Notebook on a minibinder for a Pseudomonas lipocalin-like domain

The target was a lipocalin-like domain-containing protein from Pseudomonas, and the binder was a helical minibinder of 93 residues.

Target sequence: MRTPSKLILGLAFSLFGLSAQAACDLDLDGKWKVVQTSIGADGPRKVEDMPHEYGFKDGNIHVLMGFIDVTKTYSCNGKSFTINKLEPATMDVVSSAPGKMTWVEQGGKLYLYLERI

Starting binder sequence: MSEYEYLAELLRRYGGNDEAIRKLIIRVLKDNPDFSKRFARALKKNPKKREAIIKLLFEFVAFFLEKAESRRDEESRLEAAESAIQPFIKVIL

A model of the two together, with the target as the first chain:
């Protein structure tokens, strides 16, 4: 009576497989805190003193910034994701390591340095 | 009417009584034409929410000024206001 193990494994695999097949090279899911920012990749880093967090789950991005708390949808393509809002914003993930990412808006100069929380 | 002039009028109309914050927002928008273009476009795409968005911006800038706990000089306040307005326009809107 070992068939339940195969069913459980199949469900988990299917969920992960669907995410991978959406042509997204990023592991975004979870909660991320902006810990530093800079102007330009080589600019001096400034510590982030206010609440500045992003949560990704089920195609939704939750943005906490100061007292503003909003949820939007997002899409991921390769190493970039786009926040769907009045003026859509595409973020390039220019560096990724376990529990750490660096983002910049396309065409912009503000770099966000994030840690998974 | 330019994007800046359009925004300045809305800030005057909907921004409430805080002239110091209004002046800071106007300075940031004047000094950053890309912010003005993007902000104006967002407000024009959703005209029913213009007043609410403007009021929210004033509260957000006020929050940043309070959190900065910086010197009271105009340059430090302008920097704090820009630090609020940039992500408001680029990430929130």

Both the structures and the binding effects described here were computed; none was measured.

In the starting model, helices 3, 4 and 5 of the binder lay across the target's strands and loops. Binder L56, F60 and F63 on helix 4 met a greasy patch around target M65, F67 and I68, and F88 and I92 on helix 5 reached I68 as well. Helix 3 faced a charged loop, where binder R41 and K45 paired with target E87 and R38 paired with E105. Binder Q86 lay against target L110. This was the first current lead.

The first candidate changed E to G at position 59. E59, on helix 4, rested its side chain against target F67. E to G at position 59 on the target: a probable impairment, by prediction. The lead was kept. The model gave no dependable placement for the variant, so no new contacts could be read. Glycine has no side chain to cover F67, which may be part of the reason.

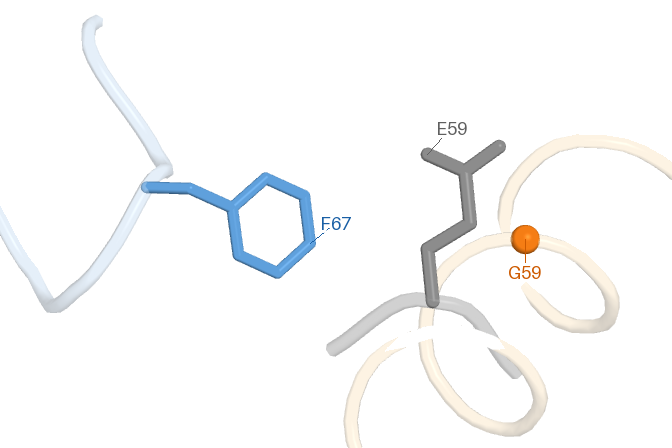
Close-up of E to G at position 59, with the old side chain in gray, the new one in orange and target F67 in blue. In every panel, a dashed line is a polar contact in that particular model; some don't hold up in repeat predictions, and the text doesn't count them.

The next candidate was K to L at position 45. K45, on helix 3, formed a salt bridge with target E87. Introduced into the current lead, the edit was predicted to produce no net change in binding, and it was not carried forward. L45 lay against target L86 instead. A greasy contact probably made up for the lost charge pair.

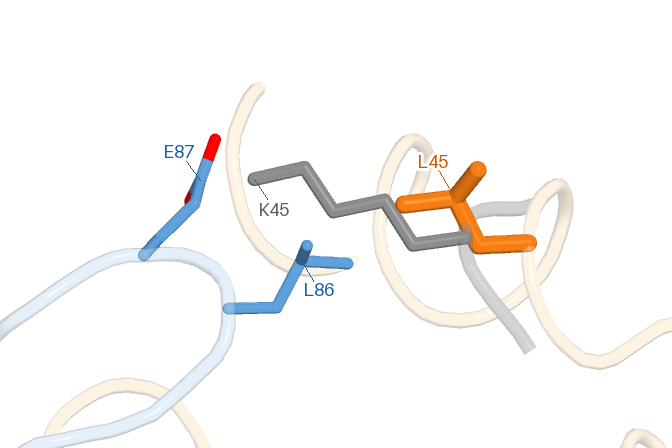
K to L at position 45, drawn with target L86 and E87.

Position 63, on helix 4, went from F to W. F63 had covered target G66 and F67. With this edit, the binder was predicted to bind the target more avidly, and W63 entered the current lead. W63 kept both contacts and added M50, which F60 now touched too, while the backbone hydrogen bond from I92 to K72 disappeared. The larger aromatic surface plausibly suited this greasy patch better.

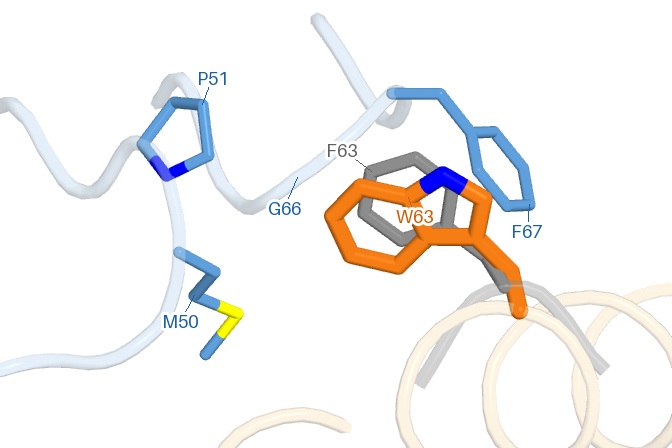
F to W at position 63, drawn with target M50, P51, G66 and F67.

Q to Y at position 86 followed. Q86, on helix 5, lay against target L110. Provided the edit was present, the binder's hold on the target was predicted to loosen, so Q86 stayed. No trustworthy pose came back, and the new contacts remain unknown. The bulkier tyrosine may not have fitted where glutamine did.

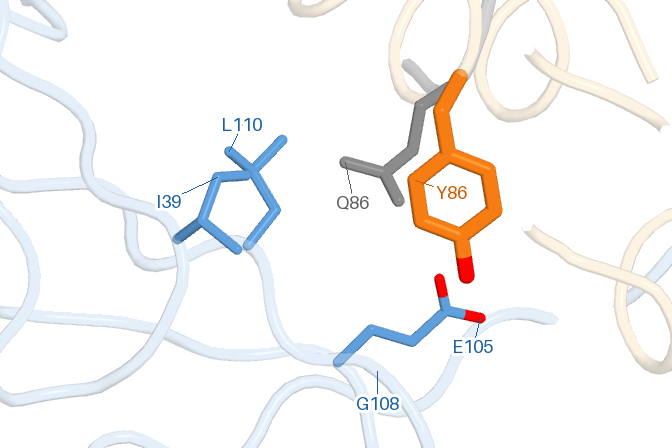
Q to Y at position 86, drawn with target I39, E105, G108 and L110.

Two edits were then made together: R to S at position 38 and K to R at position 67. R38 held a salt bridge with target E105, while K67 only grazed D49. The pair on the target: a probable wash, by prediction, and the lead did not change. S38 lost the salt bridge and merely brushed E87; R67 made light contact with D49, M50 and P51. I92 regained its backbone hydrogen bond to K72, but K45 and L93 each lost one to L86. These small trades may have balanced, though the two edits cannot be separated.

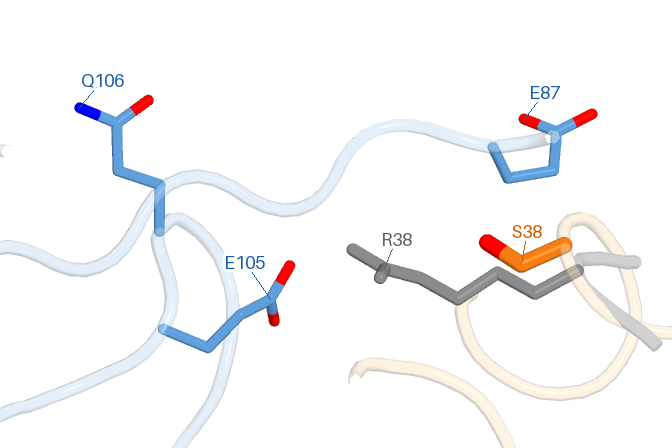
R to S at position 38, drawn with target E87, E105 and Q106.

The next candidate put Y in place of R at position 71, near the end of helix 4. R71 had no lasting contact with the target. Introduced into the current lead, the edit was predicted to produce a loss in binding, and R71 was retained. Y71 just touched target D49, and Q86 no longer lay against L110. Tyrosine gives up a positive charge near an acidic residue, a possible but incomplete explanation.

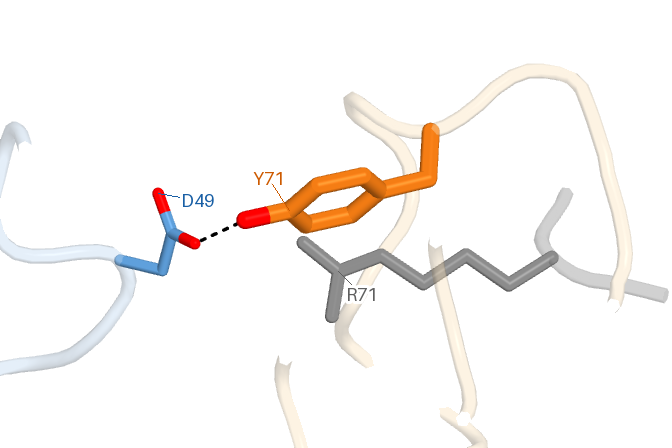
R to Y at position 71, with the old binder laid onto the new pose and target D49 drawn.

K to E at position 45 was combined with I to L at position 89. K45 paired with target E87 and hydrogen-bonded to the backbone of L86; I89, on helix 5, made a backbone hydrogen bond to K85. With both edits, the binder was predicted to bind the target far less avidly, and neither was adopted. The pose could not be trusted. Placing a negative charge opposite E87 would be expected to repel, but the share owed to each edit is unknown.

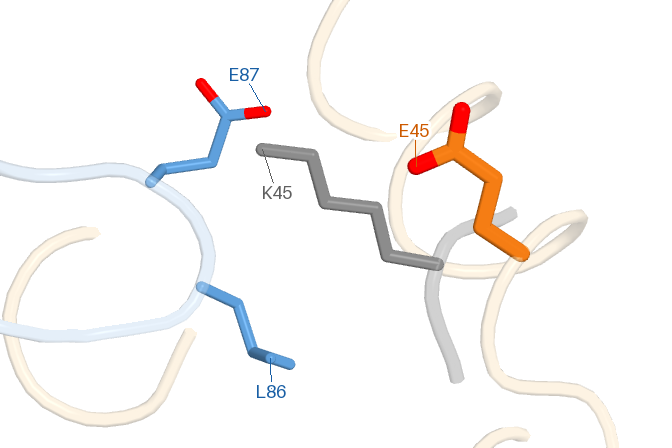
K to E at position 45, drawn with target L86 and E87.

The following candidate carried F to N at position 88. F88, on helix 5, covered target I68. Provided the edit was present, the binder's hold on the target was predicted to loosen greatly, and F88 remained in the lead. No reliable placement was found. A small polar side chain is a poor substitute for an aromatic ring against isoleucine, which probably contributed.

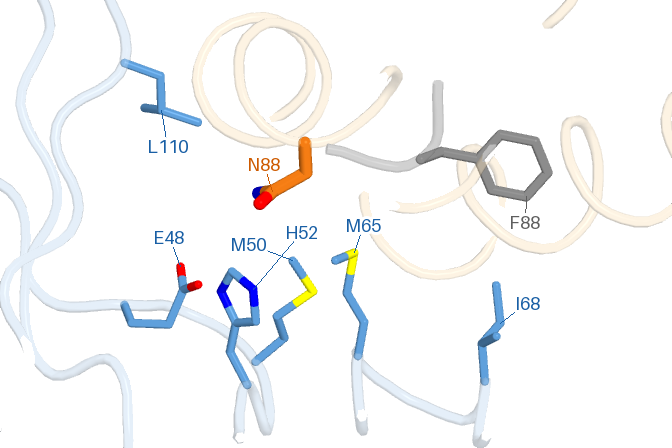
F to N at position 88, with the variant laid onto the earlier pose and target E48, M50, H52, M65, I68 and L110 drawn.

S to R at position 83 came next. S83, on helix 5, had no steady partner on the target. S to R at position 83 on the target: a probable improvement, and a large one, by prediction. R83 became part of the current lead. It formed a salt bridge with target D49 and lay along I39, K46 and L110, while F35 gained contacts with E105 and G108. The binder's K90 lost its salt bridge with E105. A long, positive side chain beside an aspartate likely explains much of the gain.

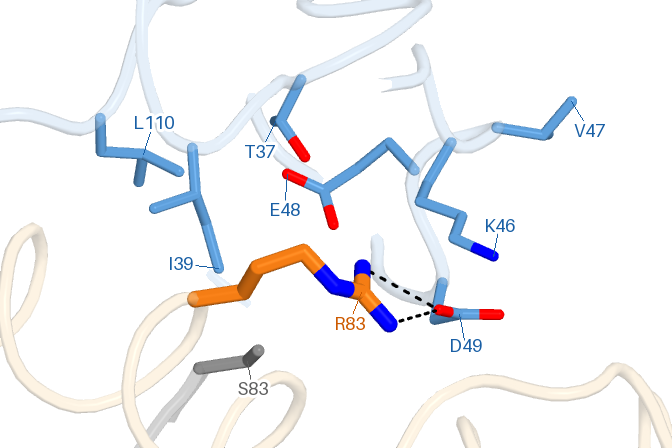
S to R at position 83, drawn with target T37, I39, K46, V47, E48, D49 and L110.

N to F at position 46 and F to W at position 60 were tried together. N46 touched target L86 from a loop, and F60, on helix 4, covered M50, M65, F67 and I68. Introduced into the current lead, the pair was predicted to produce a large loss in binding, and both original residues were kept. F46 still met L86, and W60 held all its old contacts and added G66; F64 lost D49. The contacts do not account for so large a loss, nor do they say which edit caused it.

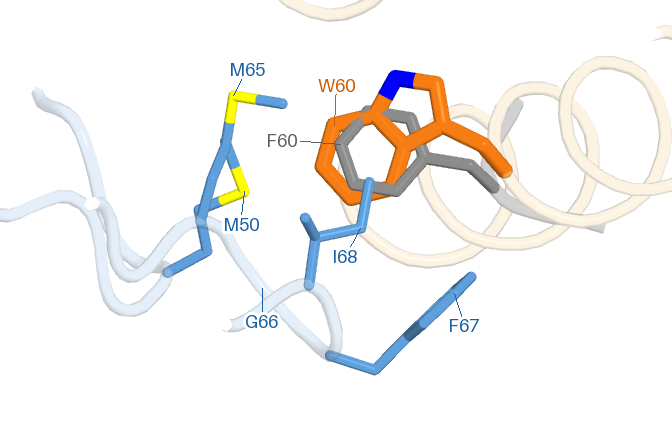
F to W at position 60, drawn with target M50, M65, G66, F67 and I68.

Position 56, on helix 4, was changed from L to T. L56 lay against target F67. With this edit, the binder was predicted to bind the target far less avidly, so L56 stayed. T56 barely met F67 and I68, and F35 lost its contacts with E105 and G108. New hydrogen bonds from N32, R38 and K45 did not rescue the candidate. The smaller, more polar threonine probably covered the greasy patch poorly.

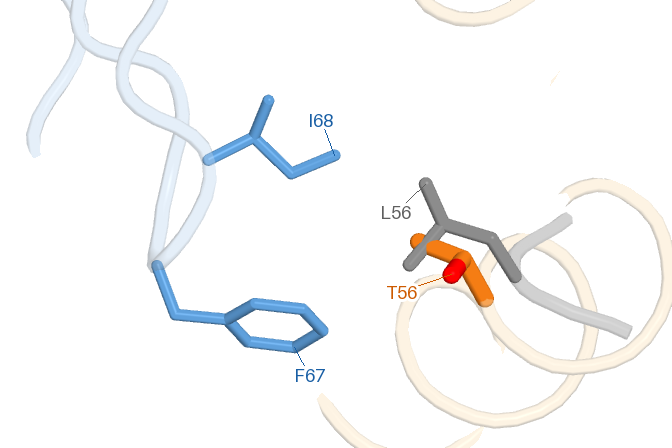
L to T at position 56, drawn with target F67 and I68.

A to I at position 42 was next. A42, on helix 3, sat against target E87. Provided the edit was present, the binder's hold on the target was predicted to loosen greatly, and alanine was kept. I42 touched both L86 and E87, yet R41 lost its packing on E87 and K45 its salt bridge there. The bulkier side chain may have disturbed these neighbors.

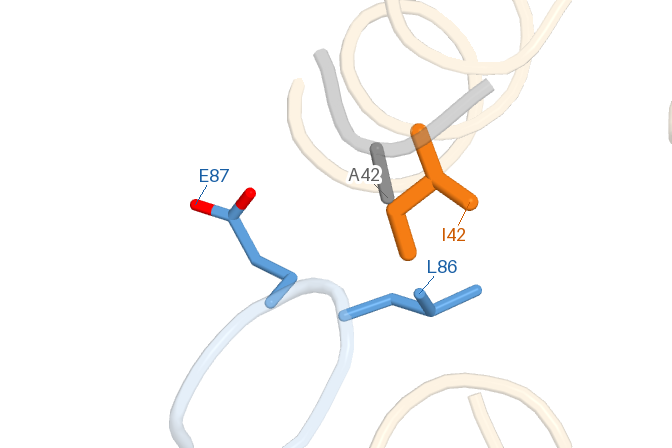
A to I at position 42, drawn with target L86 and E87.

One candidate changed G to N at position 15, on helix 1, where the glycine had no steady contact with the target. G to N at position 15 on the target: a probable impairment, by prediction. The lead stood. N15 made no steady contact either. Elsewhere F35 lost E105 and G108, while K90 regained its salt bridge with E105. The contacts give no clear reason for the result.

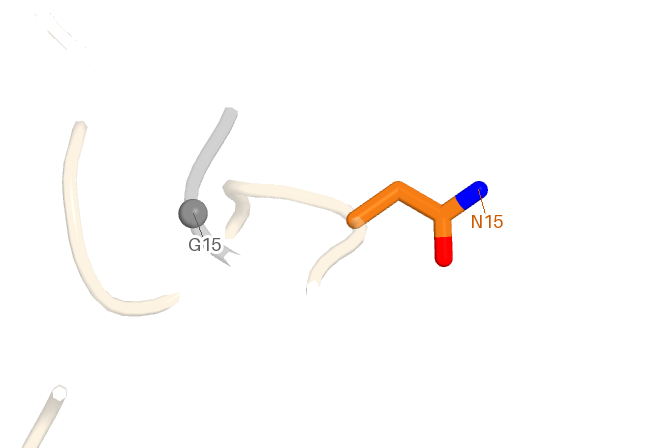
G to N at position 15, with the old binder laid onto the new pose and no target residue close enough to draw.

K to T at position 90 and I to L at position 92 were made together on helix 5. K90 hydrogen-bonded to target Y54, lay against I83, M91 and E105, and made a backbone hydrogen bond to K85; I92 covered I68. Introduced into the current lead, the pair was predicted to produce a gain in binding, and both edits were carried forward. T90 kept the backbone bond and hydrogen-bonded to E105, while L92 reached V70 as well as I68. The added greasy contact may have helped, but the edits were never separated here.

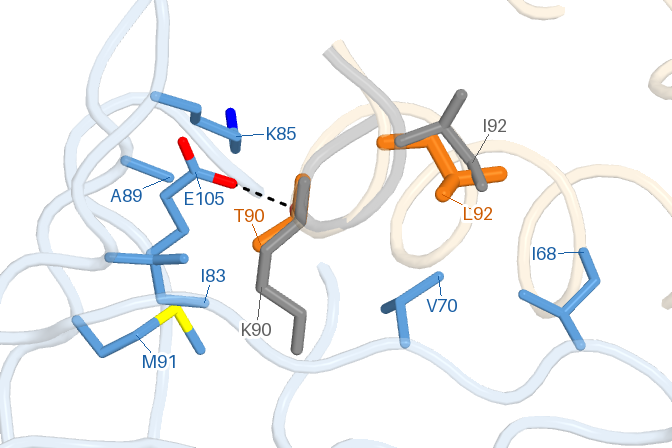
K to T at position 90 and I to L at position 92, drawn with target I68, V70, I83, K85, A89, M91 and E105.

The next pair was A to L at position 42 and R to Q at position 71. A42 now only skimmed target E87, whereas R71 held a salt bridge with D49. With both edits, the binder was predicted to bind the target less avidly, and the lead was unchanged. L42 packed against E87, Q71 had no steady contact, and R83 exchanged its salt bridge with D49 for hydrogen bonds to T37. Losing positive charge near D49 is a likely factor, though L42 may also have contributed.

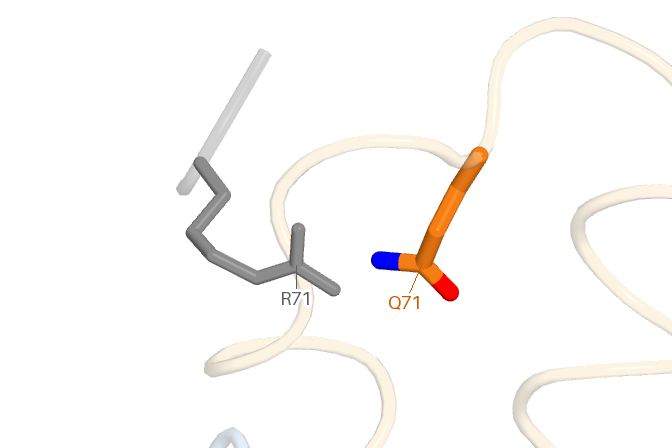
R to Q at position 71, with the old binder laid onto the new pose and no target residue close enough to draw.

N to F at position 46 returned, this time alone. N46 had no steady target contact in the current lead. Provided the edit was present, the binder's hold on the target was predicted to hold steady, and asparagine was kept. F46 covered L86 and K45 gained a hydrogen bond to that residue's backbone, but P87 lost H52. These changes may have offset one another. The result also shifts suspicion for the earlier large loss toward W60, though the lead had changed in between.

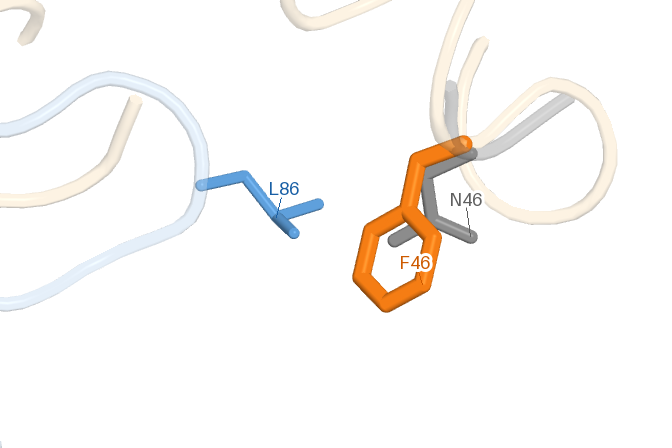
N to F at position 46, drawn with target L86.

L to V at position 93 altered the binder's last residue, which only brushed target K85 and E87. L to V at position 93 on the target: a probable wash, by prediction, and the lead remained as before. V93 made the same light contacts. R38 lost a hydrogen bond to the backbone of P88, while A42 settled on E87. One greasy residue had replaced another at a lightly used spot.

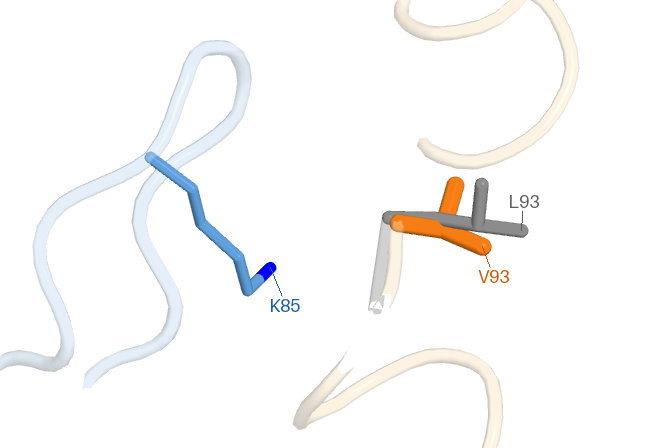
L to V at position 93, drawn with target K85.

D to A at position 34 was tried on helix 3, where D34 made slight contact with target G107. Introduced into the current lead, the edit was predicted to produce no net change in binding, and D34 stayed. A34 touched G107 just as lightly, and K45 gained a hydrogen bond to the backbone of L86. The aspartate's charge had no evident partner to lose.

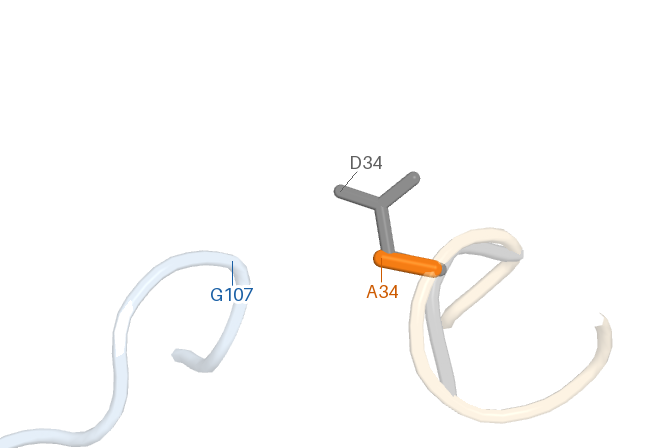
D to A at position 34, drawn with target G107.

K to A at position 49 was paired with L to A at position 93. K49, on helix 4, had no steady target contact, and L93 still only grazed K85 and E87. With both edits, the binder was predicted to bind the target just as before, and neither was taken up. A49 remained clear of the target and A93 kept the light touches. R83 lost its salt bridge with D49, yet K45 gained a hydrogen bond to the backbone of L86, so the changes may have balanced.

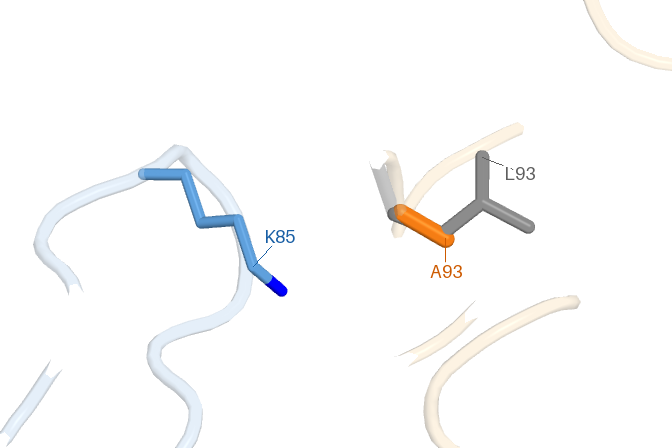
L to A at position 93, drawn with target K85.

The best design overall was therefore the lead carrying W63, R83, T90 and L92, predicted to bind far better than the starting binder.

Final binder sequence: MSEYEYLAELLRRYGGNDEAIRKLIIRVLKDNPDFSKRFARALKKNPKKREAIIKLLFEFVAWFLEKAESRRDEESRLEAAERAIQPFITVLL

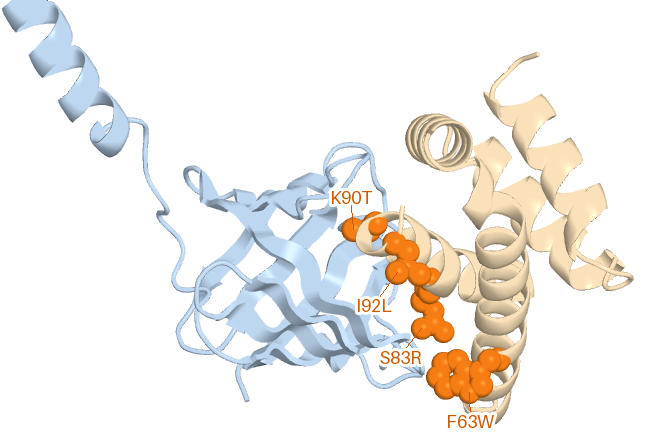
The whole final complex, with the target in pale blue, the binder in pale orange and the side chains that differ from the start as orange spheres.

Taken together, the predictions favor a binder that covers the target's greasy patch at M50, M65, F67 and I68 with large nonpolar side chains. Leucine at 56 and phenylalanine at 88 suit it, and polar threonine or asparagine there should be avoided. Tryptophan is favored over phenylalanine at 63, but F60 is best left alone: its change to tryptophan was tested only beside F46. Leucine at 92 looks favorable together with threonine at 90.

Near target D49, the predictions favor positive charge: arginine at 83 brought a large gain, and replacing R71 was unfavorable with tyrosine alone and with glutamine in a pair. Facing E87, lysine or leucine serves at 45, while glutamate is a doubtful choice, having failed alongside L89. Position 42 appears to want a small residue; isoleucine did badly alone, and leucine did poorly beside Q71. E59 and Q86 are worth keeping over glycine and tyrosine, respectively. G15 also merits caution, though its contacts do not show why. Positions 34, 46 and 93 tolerated the edits tried, leaving room for changes made for other reasons.